The target is a nuclear transport factor 2 family protein from Lactococcus.

Target sequence: MKLPKHIEQLLAAQANFDSKAYAANFAETAVVTDEGETYRGPAEIETWNRMTNANYHTVYKPVNFDEEKNVLTVEVSGTFPGSPIVLHQHYIFDAAGKIIKWEVL

Starting minibinder sequence: SPEFSESELKVMIILMKKLVKYIVELGDPDTAYKQIARLYNLISSPEQKKEFKKAMFKQFAEVLKEKQ

In silico complex, binder last:
């Protein structure tokens, strides 16, 4: 499976629970939407990821990437009830290839 | 323990809401529906099953209304 550079790096950072490295894949103007909340810019995104890691110890296993829609199908596992579960992450990239939008469909 | 804590049930409902949105907007309904059914079947408390089901129908109504 061939993945965009910053998705590959995001998944590698998440596998190490490295929230600073995770956030570095996002552009300055990036927006993450999760659970009805919005996190703007790498500093807020890093904090959000750190809290999510602490709460759920989330691990992503990539299943499929739709290159036309920029949707990563991912098996998400962690300490939450119902783990593992398959979710769909939608990405938007800037011209440099950094992530400017991340959301679960 | 067969009962989930309030916070555990809230997470299960959040996951179900994401799956409902995927069914209505973009997805393969069979795969997402099976995952919702699996989450529902993990709940043994009748009261928690009722809460989960109520949230599910409310989410379907909300997402379908947004599509209009």
């Amino acid at each position: 499976m061939k993945l965009p550079k910053h998705i590959e790096q995001l998944l590698a950072a998440q596998a190490n629970f490295d929230s600073k490295a995770y956030a570095a894949n996002f552009a300055e103007t990036a927006v993450v939407t999760d659970e009805g909340e919005t996190y703007r810019g790498p500093a807020e995104i890093e904090t959000w990821n750190r809290m999510t890691n602490a709460n759920y110890h989330t691990v992503y296993k990539p299943v499929n990437f739709d290159e036309e829609k920029n949707v990563l199908t991912v098996e998400v596992s962690g300490t939450f009830p119902g783990s593992p579960i398959v979710l769909h992450q939608h990405y938007i990239f800037d011209a440099a290839g950094k992530i400017i939008k991340w959301e679960v469909l | 323990s067969p009962e989930f804590s309030e916070s555990e049930l809230k997470v299960m409902i959040i996951l179900m809401k994401k799956l409902v949105k995927y069914i209505v907007e973009l997805g393969d309904p069979d795969t997402a529906y099976k995952q919702i059914a699996r989450l529902y079947n993990l709940i043994s408390s009748p009261e928690q099953k009722k809460e989960f089901k109520k949230a599910m129908f409310k989410q379907f109504a909300e997402v379908l209304k947004e599509k209009q």

All structures, and all judgments of whether a change helps or harms binding, are computed rather than measured.

Due to L26I, the predicted interaction is greatly reinforced. In the binder's first helix, Leu26 rests against target Leu105, whereas isoleucine only grazes it, and binder Leu39 loses its contact with target Gly82. These contacts do not explain the gain. The variant becomes the parent, the design on which further replacements are made.

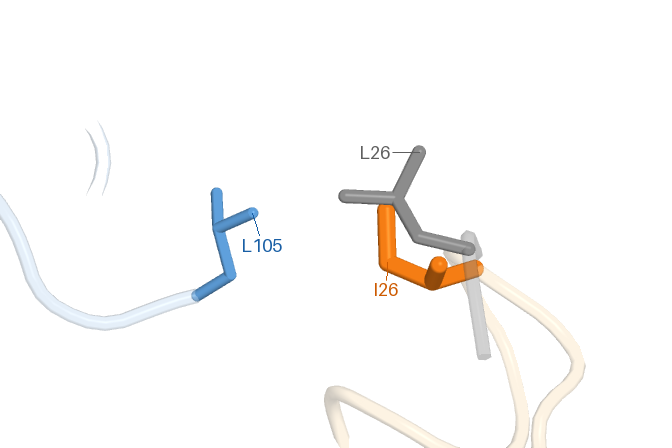
L26I beside target Leu105, with the old side chain gray, the new one orange and the target blue. Throughout, dashed lines are the polar contacts of just the one model drawn; the text follows the consensus of the predictions, so the two can differ.

E8V, I14N, Q35W and L42T together may render the binder far less potent than the parent in predicted binding. In the parent, Glu8 meets target Pro81, Ile14 meets target Glu35, Gln35 hydrogen-bonds to the backbone of target Val86, and Leu42 brushes target Gly82. The variant cannot be placed reliably. Bulky tryptophan may be unable to reproduce glutamine's hydrogen bond, but its effect is not isolated.

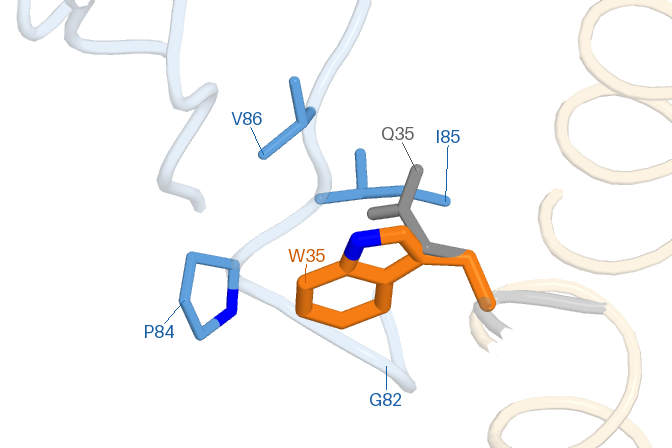
Q35W overlaid on the parent's pose, near target Pro84, Ile85 and Val86.

Our model suggests that E8Q with M12L severely hinders recognition of the target. Binder Glu8 and Met12, a turn apart on the first helix, both lie against target Pro81. Although the replacements are conservative, removing a charge and branching a nonpolar side chain, no dependable arrangement emerges to show which matters.

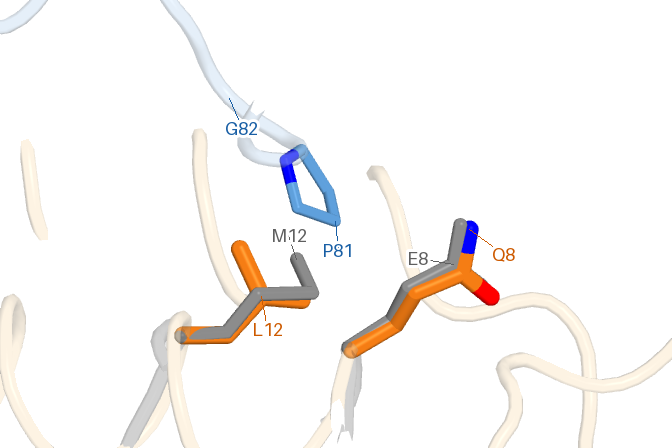
E8Q and M12L overlaid on the parent's pose, near target Pro81 and Gly82.

Assuming the binder acquires L15F and Q35R, the complex is expected to be much less stable. Binder Leu15 fits against target Phe80 and Ile85, while Gln35 reaches from the second helix to the backbone of target Val86. The variant's geometry is uncertain. Phenylalanine might crowd the hydrophobic patch, or arginine might be too long for the backbone hydrogen bond.

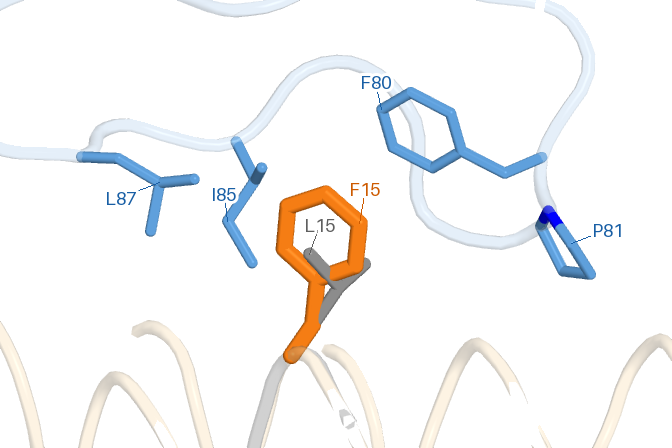
L15F overlaid on the parent's pose, near target Phe80, Ile85 and Leu87.

Predicted affinity following K18A turns out much lower. Lys18, in the binder's first helix, forms a salt bridge with target Asp34 and lies along target Leu87 and Val104. Lysine suits such a mixed site because it carries a charge at the end of a hydrocarbon stem. Alanine has neither the charge nor the reach, which probably explains why no convincing complex is found.

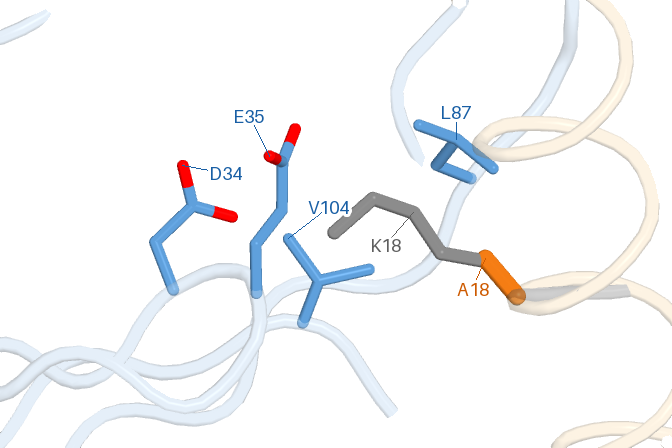
K18A overlaid on the parent's pose, near target Asp34, Leu87 and Val104.

A second-helix replacement in the binder, P29Y, sharply weakens predicted binding. Neither proline nor tyrosine keeps a steady contact with the target here, so the contacts offer no explanation. Proline often suits the beginning of a helix, and its removal may disturb the binder's own shape.

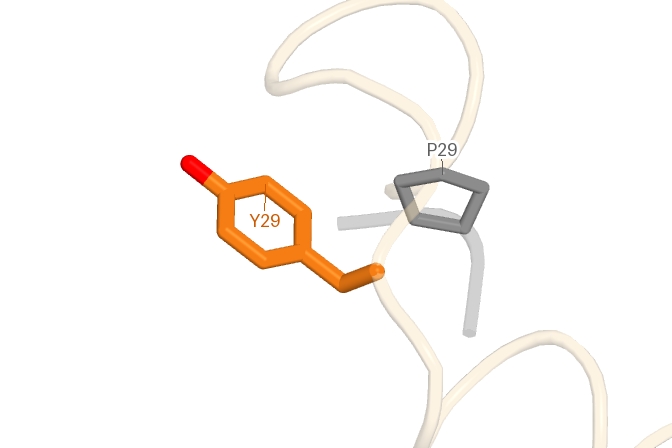
P29Y, with no target residue near enough to be drawn.

Due to F4Y and L39Q, the modelled interaction is badly undermined. In the parent, Phe4 in the opening loop touches target Pro81, and Leu39 in the second helix covers target Ile85. The variant has no well-defined placement. Polar glutamine would be a poor partner for isoleucine, although this pair alone cannot assign the loss.

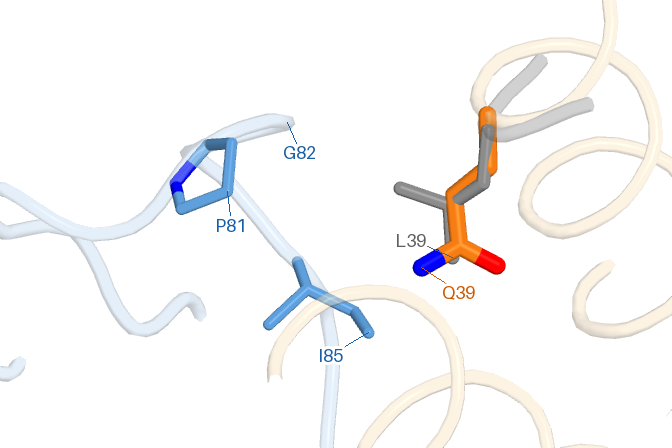
L39Q near target Pro81, Gly82 and Ile85.

F4Y with T31E may make the binder more potent than the parent in predicted binding. Binder Tyr4 retains the ring contact with target Pro81. In the second helix, Thr31 has no lasting partner, but Glu31 hydrogen-bonds to target His88, while binder Tyr22 gives up its own hydrogen bond to that histidine. The carboxylate is a plausible source of the gain, though it is not tested alone. Since tyrosine is tolerated here, suspicion for the preceding loss falls on L39Q. Both F4Y and T31E pass into the new parent.

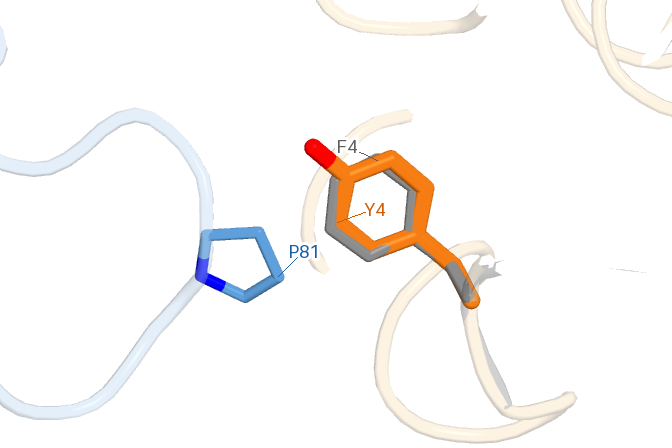
F4Y beside target Pro81.

Our model suggests that E8I, L15M, E31K and Q35H together strongly impair recognition. They alter the parent's contacts with target Pro81, Phe80 and Ile85, along with its hydrogen bonds to target His88 and Val86, and no trustworthy new contacts can be assigned. Reversing the charge of binder Glu31 could spoil its pairing with the histidine, but any of the replacements may contribute.

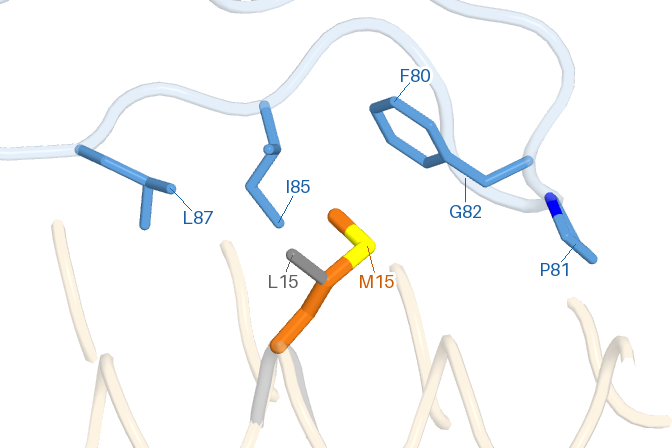
L15M overlaid on the parent's pose, near target Phe80, Ile85 and Leu87.

If the binder acquires E31Q and L42Y, the complex is predicted to be far less stable. Binder Gln31 lacks glutamate's hydrogen bond to target His88 and merely skims target Val86. Binder Tyr42 sits more fully against target Gly82 than leucine does. The added packing may fail to repay the lost bond, or the larger ring may carry a cost of its own.

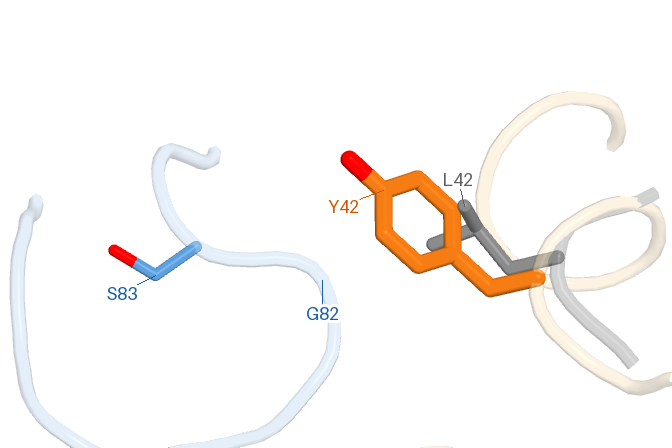
L42Y beside target Gly82 and Ser83.

Computed affinity following K18G and Y22S turns out far lower. The first helix loses the lysine that pairs with target Asp34 and the ring that lies over target His88 and Leu105, and the binder's position becomes uncertain. The result agrees with K18A, though the small serine and glycine's tendency to loosen helices may add to the loss.

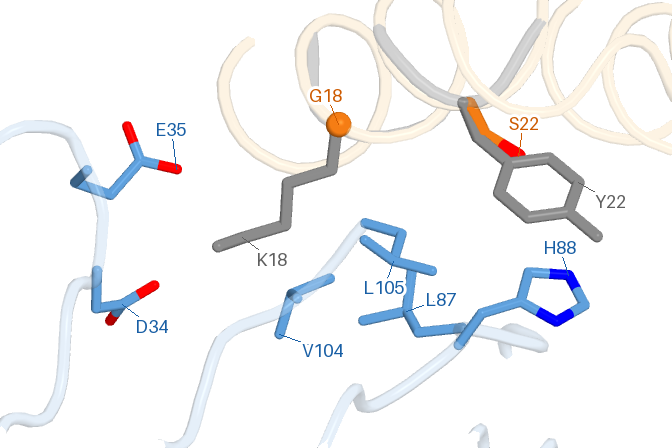
K18G and Y22S overlaid on the parent's pose, near target Asp34, His88 and Leu105.

A combined replacement in the binder, I26V, E31F, R38Q and L42F, greatly weakens modelled binding. In the parent, Ile26 now leans on target Leu105 and Leu42 lightly meets target Gly82. Binder Glu31 hydrogen-bonds to target His88, and binder Arg38 to the backbone of target Gly82 and Pro84. The variant yields no reliable complex. Phenylalanine cannot replace glutamate's bond, and glutamine may fall short of arginine's reach, so lost polar contacts are a reasonable inference.

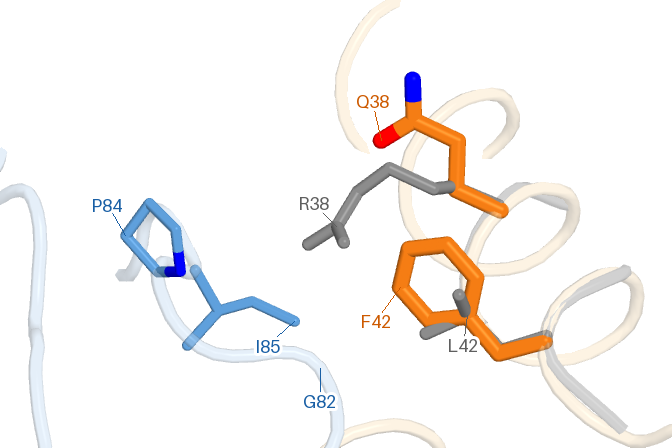
R38Q and L42F overlaid on the parent's pose, near target Gly82, Pro84 and Ile85.

Due to M12E, the predicted interaction is severely undermined. Binder Met12 offers a nonpolar surface to the ring of target Pro81, and with glutamate there the model settles on no clear binding mode. The likely cost is that of drawing a carboxylate out of water against a ring that cannot compensate its charge.

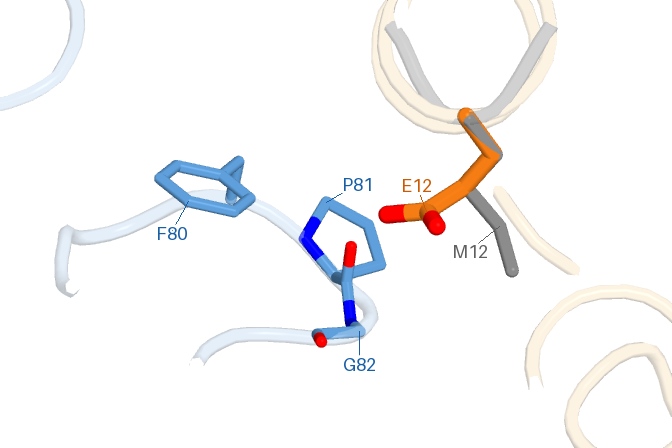
M12E overlaid on the parent's pose, near target Phe80, Pro81 and Gly82.

M12L, K21R, E25F and Y33L together are predicted to render the binder more potent than the parent. Binder Leu12 preserves the contact with target Pro81. Farther along the first helix, Lys21 has no steady partner, whereas Arg21 forms a salt bridge with target Glu103 and lies against target Leu105. Binder Phe25 just reaches that leucine, which Glu25 does not, and binder position 33 stays out of steady contact.

Elsewhere, binder Val11 gains target Pro81, binder Leu19 shifts from target Ile85 to Leu87, and binder Gln35 also leaves Ile85. Arginine's long reach and broad charged group offer an attractive explanation, but no variant isolates it. Leucine's acceptance here also suggests that E8Q drove the earlier loss with M12L, albeit in a different parent. All four replacements are carried forward.

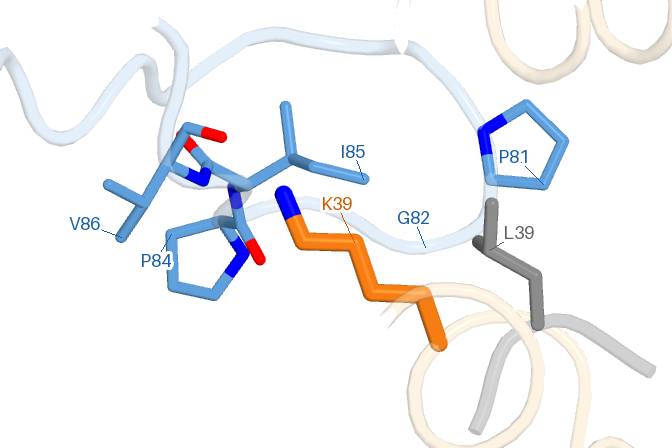
L39K overlaid on the parent's pose, near target Pro84, Ile85 and Val86.



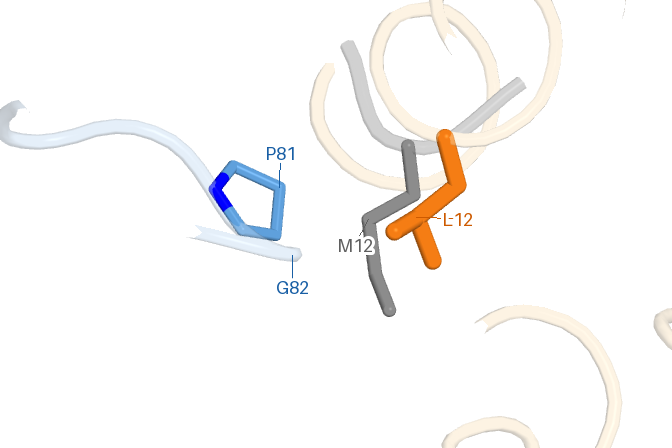
M12L beside target Pro81 and Gly82.

One variant precedes that set of four and is made on the earlier parent, which still has Met12: Y22A with L39K, predicted to bind far less potently than that parent. Alanine removes the binder's ring from target His88 and Leu105, while lysine puts a charge where binder Leu39 meets target Ile85. Either could account for the lack of a reliable placement, and neither is kept.

Assuming the parent bearing Leu12 and Arg21 acquires L12P and E31D, the complex is expected to be less stable. Binder Pro12 loses leucine's contact with target Pro81, and binder Glu8 also parts from that residue. Binder Asp31 only grazes target Val86 and lacks the hydrogen bond to target His88. Proline may distort the first helix, and aspartate may be too short despite keeping the charge.

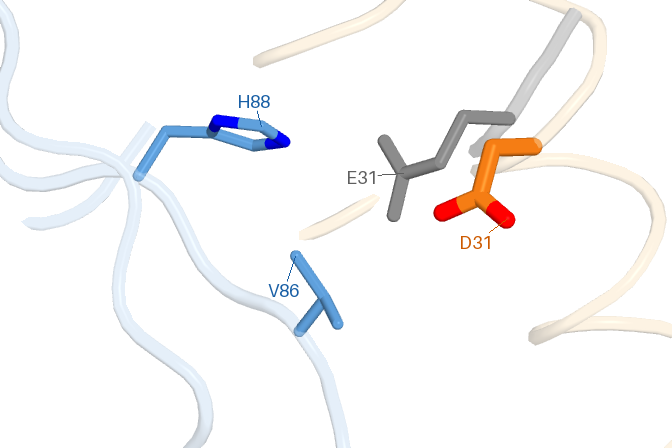
E31D beside target Val86 and His88.

Predicted affinity following V11A, L15Q, K18V and R38P turns out much lower. In the parent, Val11 and Leu15 between them cover target Tyr56, Phe80, Pro81 and Ile85, while Lys18 pairs with target Asp34 and Arg38 bonds to the target backbone. The variant has no credible bound arrangement. Reduced hydrophobic surface, lost polar anchors and a proline within the second helix could all contribute.

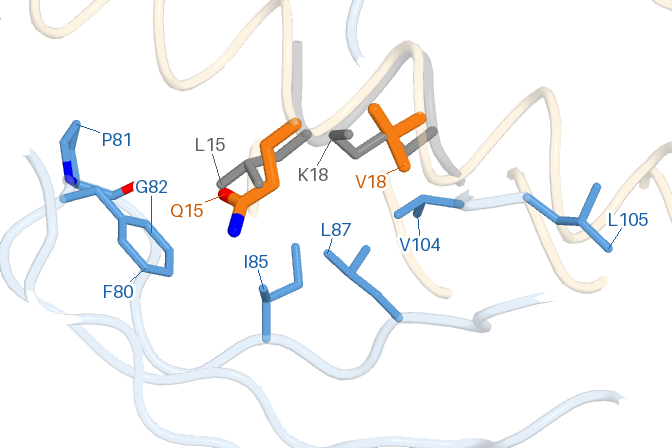
K18V and L15Q overlaid on the parent's pose, near target Phe80, Ile85, Leu87 and Val104.

The best design overall carries F4Y, M12L, K21R, E25F, L26I, T31E and Y33L. It is predicted to bind far better than the starting design, and its interface is modelled with confidence.

Final sequence: SPEYSESELKVLIILMKKLVRYIVFIGDPDEALKQIARLYNLISSPEQKKEFKKAMFKQFAEVLKEKQ

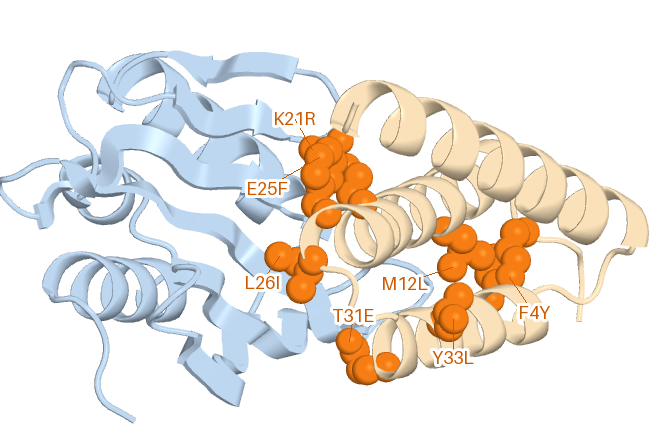
The final complex, with the target pale blue, the binder pale orange and the side chains that differ from the start as orange spheres.

The predictions favor a binder that covers target Phe80, Pro81, Ile85 and Leu87 with moderately sized nonpolar side chains, here Val11, Leu12, Leu15, Leu19 and Leu39. Binder Tyr4 and Glu8 also meet target Pro81, while binder Tyr22 and Ile26 meet target Leu105, with isoleucine much preferred to leucine at position 26.

Around this patch, they favor long polar side chains on the binder: Lys18 for target Asp34, Arg21 for target Glu103, Glu31 for target His88, and Gln35 and Arg38 for the target backbone. Of these, only Lys18 is tested alone. The predictions argue against truncating that lysine, placing an acid at binder position 12 or exchanging binder Pro29 for tyrosine. Less directly, they discourage polar residues at binder position 39 and departures from glutamate at positions 8 and 31.